# Tuning a nanobody against a Pseudomonas DUF4440 protein

The target is a DUF4440 domain-containing protein from Pseudomonas, possibly just one domain of it. The site pairs an exposed strand with a neighbouring helical surface.

Target sequence: MAQNHLFDCGAVFVSKGIVHLCGSPAAAHEIFAPLLERHCCGDFGVAGEEIVETNLAVLAHEGEIRSTYLVSLAEDDQPILMMLTTVVGHHTTRFHLPGE

Starting nanobody: EVQLVESGGGLVQPGGSLRLSCAASGSTSGVVYMAWYRQAPGKGRELVAGIEDDGSTKYADSVKGRFTISRDNAKNTLYLQMNSLRPEDTAVYYCAFFKLLEDGTNYRLYWGQGTLVTVSS

Modelled complex:
Amino acid sequence: MAQNHLFDCGAVFVSKGIVHLCGSPAAAHEIFAPLLERHCCGDFGVAGEEIVETNLAVLAHEGEIRSTYLVSLAEDDQPILMMLTTVVGHHTTRFHLPGE
Amino acid sequence: EVQLVESGGGLVQPGGSLRLSCAASGSTSGVVYMAWYRQAPGKGRELVAGIEDDGSTKYADSVKGRFTISRDNAKNTLYLQMNSLRPEDTAVYYCAFFKLLEDGTNYRLYWGQGTLVTVSS
Repeated sequence: MAQNHLFDCGAVFVSKGIVHLCGSPAAAHEIFAPLLERHCCGDFGVAGEEIVETNLAVLAHEGEIRSTYLVSLAEDDQPILMMLTTVVGHHTTRFHLPGE
Repeated sequence: EVQLVESGGGLVQPGGSLRLSCAASGSTSGVVYMAWYRQAPGKGRELVAGIEDDGSTKYADSVKGRFTISRDNAKNTLYLQMNSLRPEDTAVYYCAFFKLLEDGTNYRLYWGQGTLVTVSS
């Protein structure tokens, strides 16, 4: 685990919805990799103060750590929301769309 | 599942060459993207080169013309040929495989443990 990571992201999964919106597995990977680093280092994106406080409390307990990011896929497109969710007790992290 | 083991790192002088290998064990059906990343001390991981299942490749600007990514599907092995090495190429190099799972709903990212490349006189 990198020295600045707040938690172990464990096994990492990416939804087909993410890959479809990004256009290809390669494109999804290029978007995903920096977001994973931000997530594991405690940069939870556009999450509000309540979510940040909840995430930090989970580091000492069981639960989910959630990040939400605004991602622009193309110039002039409205940004879309993409999420990273870590389930601490299962040692898994999912990169997914809202509602997935 | 898939396990990845990198090899081929070492100490080399500027201008030298190294060839990194990433051997995959386990089921590699469904792998759609493979890449090399590197992480220098105190920095985040950065993409070095990637290859898609159709053979399309991509390189970071800092390595274009010097590094070549390739794969051997029969051996389930990913390679990175690194030529004209510079001190700024010093890093731990990681391979990554991106696999569509058999449930058809998710992809899983696999990383190796990394192999150290040091470029110094």

All structures and binding effects here are computed rather than measured, and they may be mistaken. Residues are numbered sequentially along each chain, not by an antibody scheme.

In the starting model, the nanobody's CDR3 loop runs along the strand, making backbone hydrogen bonds to target Val12, Val14 and Lys16. CDR1, CDR2 and the framework meet the helix carrying target Pro25, Ala26, His29 and Glu30. Each variant is built on, and compared with, the current lead, meaning the best design so far.

## Arg108→Tyr

Q: Suppose someone swaps in Arg108→Tyr. Is that a predicted upgrade for binding?

A: No, it is predicted to be a large downgrade. This CDR3 arginine rests against target Phe13. Tyrosine might seem a natural partner for that ring, but the variant has no reliable bound arrangement. Perhaps the spot needs a flexible or positive side chain. Arginine stays.

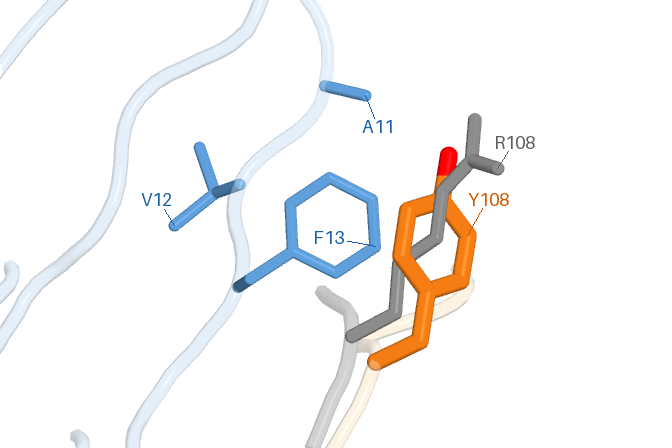
Arg108→Tyr beside target Ala11, Val12 and Phe13, with the old side chain gray, the new one orange and target residues blue. Here and below, any dashes link polar atoms that lie close in one sampled model; the text follows the consensus of the predictions, so the two can differ.

## Val32→Thr

Q: Does Val32→Thr leave predicted binding unchanged?

A: Yes, essentially unchanged. In CDR1, valine sits against target Pro25, which the similarly shaped but more polar threonine only grazes. Loosening this contact appears to cost little, and the current lead stands.

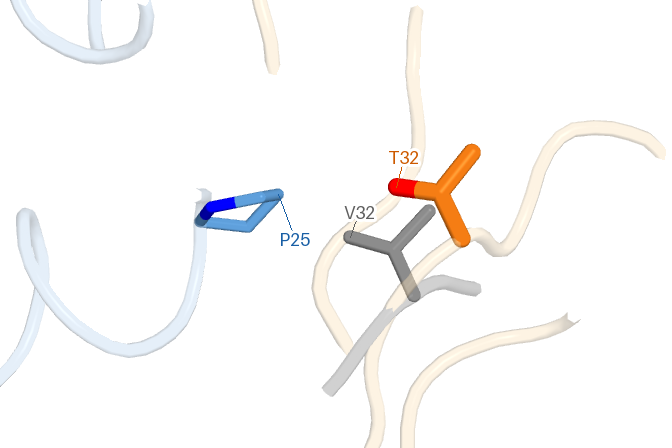
Val32→Thr next to target Pro25.

## Tyr33→Trp

Q: Is the Tyr33→Trp variant expected to bind better or worse than the current lead?

A: Neither; the prediction is about the same. The CDR1 tyrosine touches target Ala26 and His29, while the bulkier tryptophan keeps only Ala26. Nearby, binder Leu109 replaces Phe98 against target His29, and binder Lys58 stops packing against target Glu30. The reshuffle brings no clear gain, so tyrosine stays.

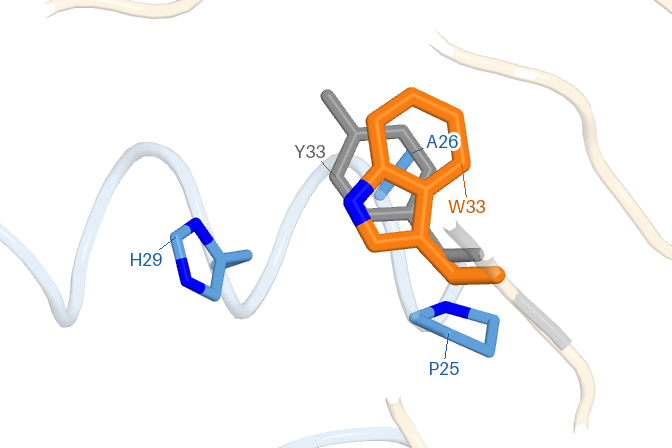
Tyr33→Trp with target Pro25, Ala26 and His29.

## Leu101→Glu

Q: What happens to predicted binding in the Leu101→Glu variant?

A: It likely stays put. Both versions of this CDR3 residue lean on target Phe13. Glutamate's carbon stem may stand in for leucine well enough, despite its charged tip. The mutation is not kept.

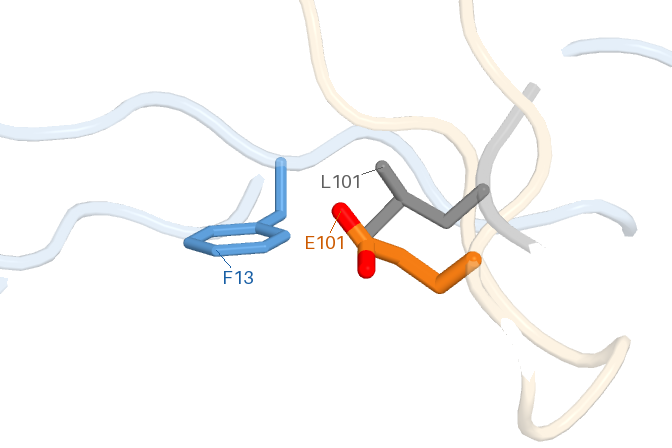
Leu101→Glu beside target Phe13.

## Tyr107→Arg

Q: Is modelled binding worse or better with Tyr107→Arg?

A: Much worse, by prediction. This CDR3 tyrosine lies against target Lys16 and Val19 while its backbone bonds to target Val14. With arginine, the model cannot place the nanobody with confidence. Losing the ring and bringing a positive charge near that lysine are both plausible causes. Tyrosine stays.

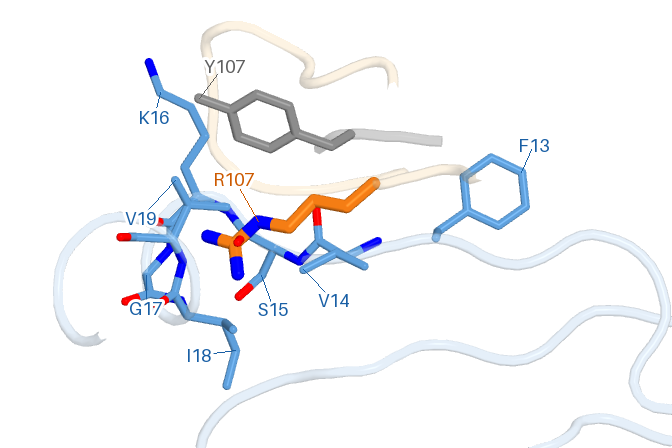
Tyr107→Arg laid onto the earlier design's pose, with target Phe13 through Val19.

## Thr105→Gly

Q: Is the Thr105→Gly variant expected to bind less well than the current lead?

A: No, it is predicted to bind better. Both residues make the same backbone hydrogen bond from CDR3 to target Lys16, and binder Leu109 gains a contact with target His29. The local contacts do not explain the improvement, though threonine's branching next to the backbone may suit this loop poorly. This variant becomes the current lead.

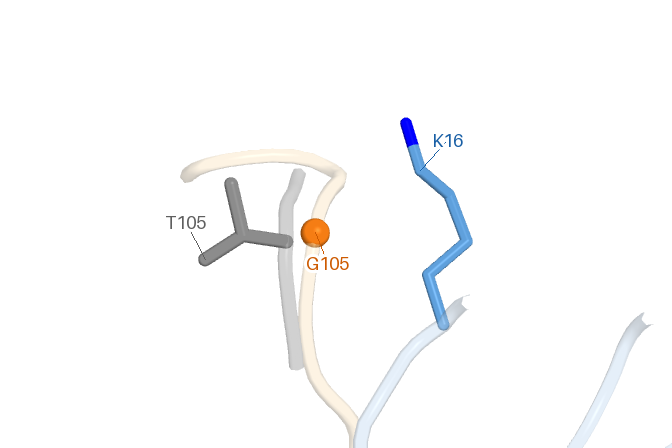
Thr105→Gly beside target Lys16.

## Tyr33→Leu, Leu101→Met and Arg108→Ala

Q: Suppose Tyr33→Leu, Leu101→Met and Arg108→Ala go in together. Is that a predicted upgrade?

A: No, a steep downgrade in computed binding. In the current lead, Tyr33 meets target Ala26 and His29, while Leu101 and Arg108 both touch target Phe13. The variant yields no trustworthy pose. It may thin the packing on helix and strand at once, but no single mutation can be blamed. None is kept.

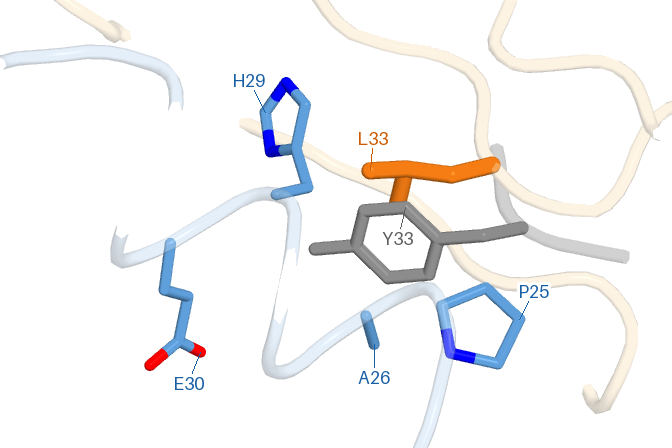
Tyr33→Leu with target Pro25, Ala26, His29 and Glu30.

## Asn106→Asp

Q: Does Asn106→Asp leave predicted binding unchanged?

A: No, predicted binding goes up. The CDR3 asparagine only brushes target Val14, Ser15 and Lys16. Aspartate, similar in size but negatively charged, settles against target Phe13 and Val14 and forms a salt bridge with target Arg94. That pairing seems to outweigh the loss of the backbone bond between binder Gly105 and target Lys16. Asp106 joins the current lead.

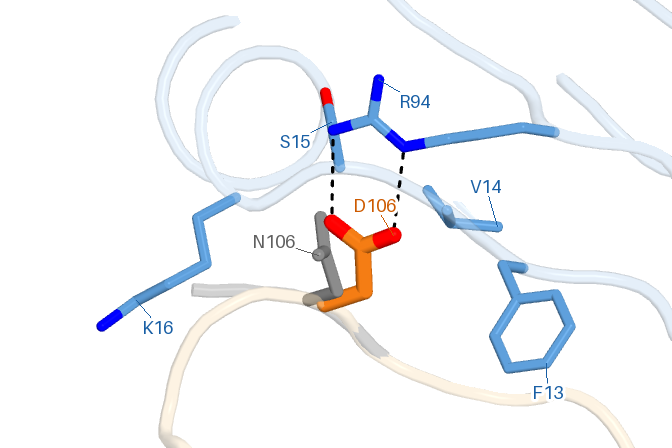
Asn106→Asp with target Phe13 through Lys16 and Arg94.

## Tyr107→Phe, Arg108→Lys and Leu109→Ala

Q: Is a variant with Tyr107→Phe, Arg108→Lys and Leu109→Ala expected to bind better or worse than the current lead?

A: Far better, the prediction says. In CDR3, Phe107 keeps tyrosine's contacts and adds target Pro25, a good nonpolar match. Lys108 rests on target Phe13 as arginine does. Ala109 gives up target His29 but still touches target Val12 and Phe32, with its backbone bond intact.

The framework gains too: binder Tyr37 bonds to the backbone of target His29, and binder Arg45 forms a salt bridge with target Glu37. A smaller residue at 109 may let the framework move closer, though the three effects cannot be separated. All three mutations carry forward.

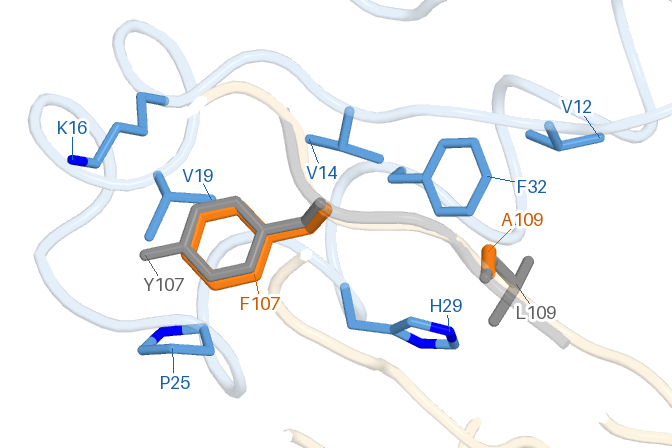
Tyr107→Phe and Leu109→Ala with target Val12, Val14, Lys16, Val19, Pro25, His29 and Phe32.

## Asp106→Leu, Lys108→Arg and Ala109→Leu

Q: What happens to predicted binding with Asp106→Leu, Lys108→Arg and Ala109→Leu?

A: It likely drops sharply. Binder Leu106 touches target Phe13 and Ser15 but has no charge to pair with target Arg94. Arg108 keeps the contact with target Phe13, while Leu109 shifts its packing from target Val12 to His29. The recently gained framework contacts of Tyr37 and Arg45 vanish. Both the lost charge and the restored bulk may contribute, and the current lead stands.

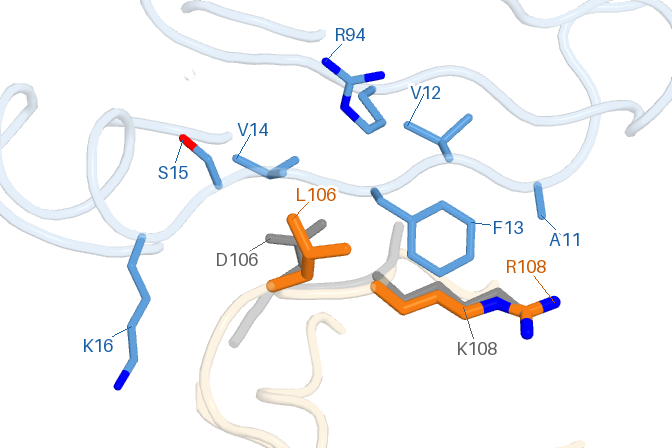
Asp106→Leu and Lys108→Arg with target Ala11 through Lys16 and Arg94.

## Phe98→Lys

Q: Is modelled binding worse or better with Phe98→Lys?

A: Far worse, in the model. This CDR3 ring sits between the target's strand and helix, touching Val14, Val19, Pro25 and His29. The lysine variant finds no convincing placement, probably because burying a charge in this largely nonpolar patch is costly. Phenylalanine stays.

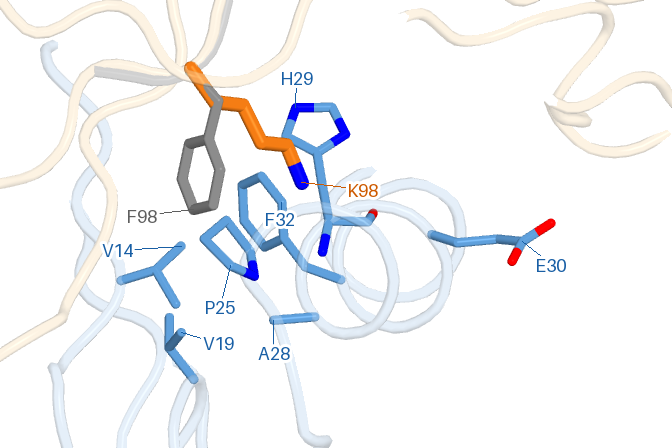
Phe98→Lys laid onto the earlier design's pose, with target residues including Val14, Val19, Pro25 and His29.

## Gly105→Glu

Q: Is the Gly105→Glu variant expected to bind less well than the current lead?

A: No, it is predicted to bind about as well. Glycine now only skims target Lys16. Glutamate restores the backbone hydrogen bond to that residue, but forms no salt bridge with it. With no clear benefit, glycine stays.

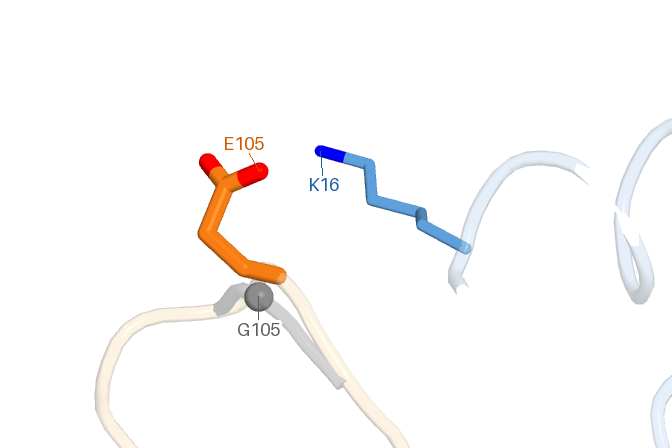
Gly105→Glu beside target Lys16.

## Tyr33→Phe, Asp106→Asn and Ala109→Leu

Q: Suppose someone combines Tyr33→Phe, Asp106→Asn and Ala109→Leu. Is that a predicted upgrade?

A: No, a major downgrade in predicted binding. The pose is too uncertain to read new contacts from. The mutations remove a hydroxyl from the ring facing target Ala26 and His29, neutralize the partner of target Arg94, and add bulk near target Val12 and Phe32. The last two reverse mutations from earlier gains, which makes them suspects without isolating either. None is kept.

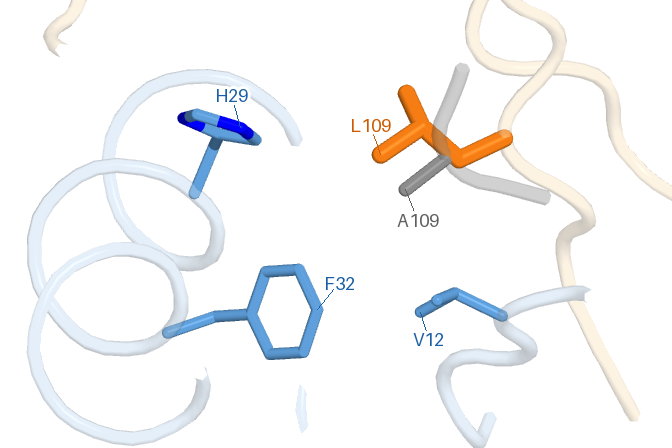
Ala109→Leu with target Val12, His29 and Phe32.

## Gly105→His

Q: Does Gly105→His leave predicted binding unchanged?

A: Yes, about unchanged. Histidine, like glycine, hardly reaches target Lys16. Since glutamate is tolerated too, the earlier gain here may owe more to removing threonine than to anything special about glycine. The current lead stands.

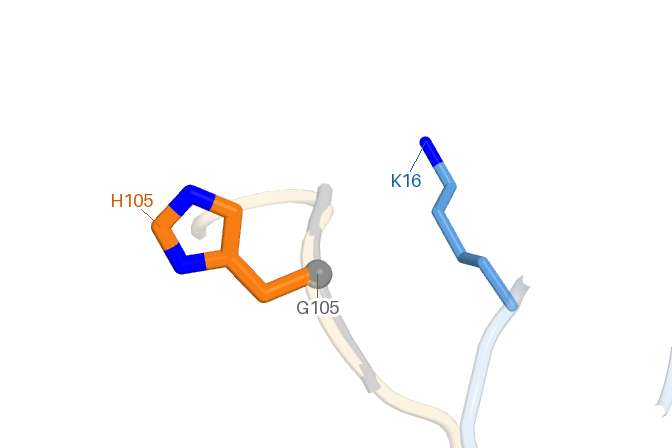
Gly105→His beside target Lys16.

## Glu52→Leu

Q: Is the Glu52→Leu variant expected to bind better or worse than the current lead?

A: Much worse, according to the prediction. The CDR2 glutamate lies against target Ala26. Leucine instead makes glancing contact with target Leu70, outside the site, which suggests that the nanobody sits differently. The contacts do not reveal why. Glutamate stays.

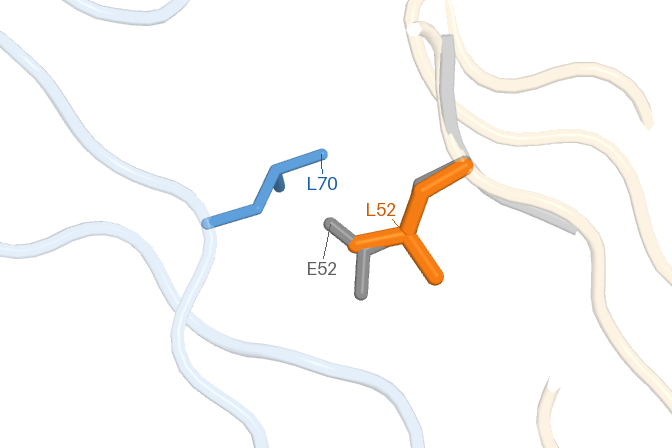
Glu52→Leu near target Leu70, with the old binder laid onto the new pose.

## Tyr33→Trp, Asp106→Tyr and Phe107→Val

Q: What happens to predicted binding with Tyr33→Trp, Asp106→Tyr and Phe107→Val?

A: It likely falls a long way. No dependable complex emerges. Tyrosine at 106 cannot supply the salt bridge to target Arg94, and valine at 107 is probably too short to span target Lys16, Val19 and Pro25. Tyr33→Trp alone is neutral in an earlier background, so suspicion falls on the CDR3 pair. All three are dropped.

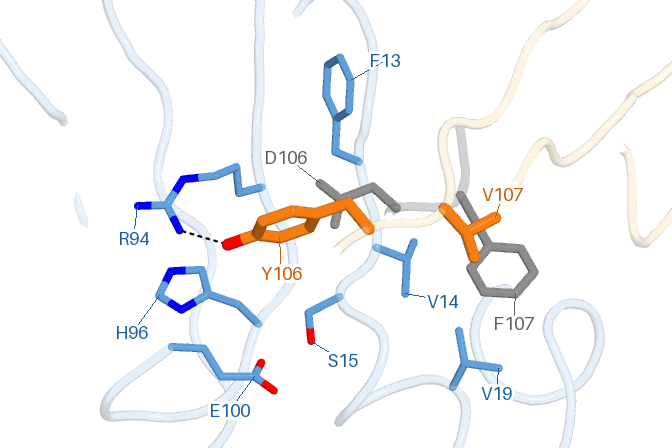
Asp106→Tyr and Phe107→Val with target residues including Phe13, Val14, Val19 and Arg94.

## The final design

The best design carries Thr105→Gly, Asn106→Asp, Tyr107→Phe, Arg108→Lys and Leu109→Ala, all in CDR3. It is predicted to bind far better than the starting nanobody, and its interface is modelled with confidence.

Final sequence: EVQLVESGGGLVQPGGSLRLSCAASGSTSGVVYMAWYRQAPGKGRELVAGIEDDGSTKYADSVKGRFTISRDNAKNTLYLQMNSLRPEDTAVYYCAFFKLLEDGGDFKAYWGQGTLVTVSS

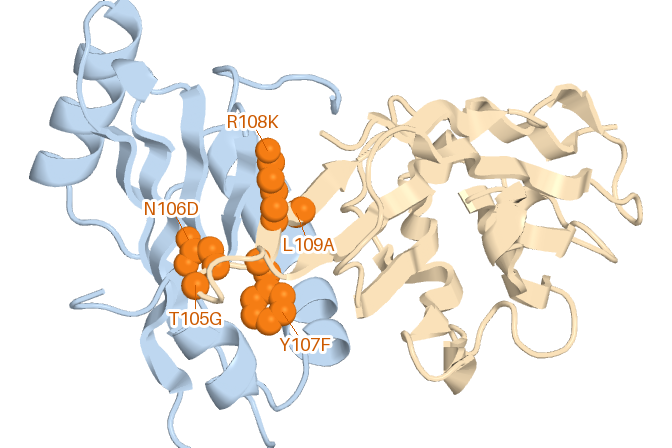
The final complex, with the target pale blue, the binder pale orange and side chains that differ from the start as orange spheres.

## What this target wants from a binder

The predictions favor a CDR3 whose backbone pairs with target Val12 and Val14, with aromatic rings at binder positions 98 and 107 covering the nonpolar patch around target Val19 and Pro25. They also favor aspartate at 106, facing target Arg94.

A long, positive side chain at 108 appears to suit target Phe13. A small residue at 109 goes with closer framework contact to target His29 and Glu37, although that evidence comes only from combined mutations. On the helix side, the predictions support keeping binder Glu52 by target Ala26.

Binder positions 32, 33 and 101 tolerate the single swaps tried, and 105 accepts glycine, glutamate or histidine. The predictions argue against a positive charge replacing either aromatic ring, tyrosine at 108, leucine at 52, and combinations that give up the negative charge at 106.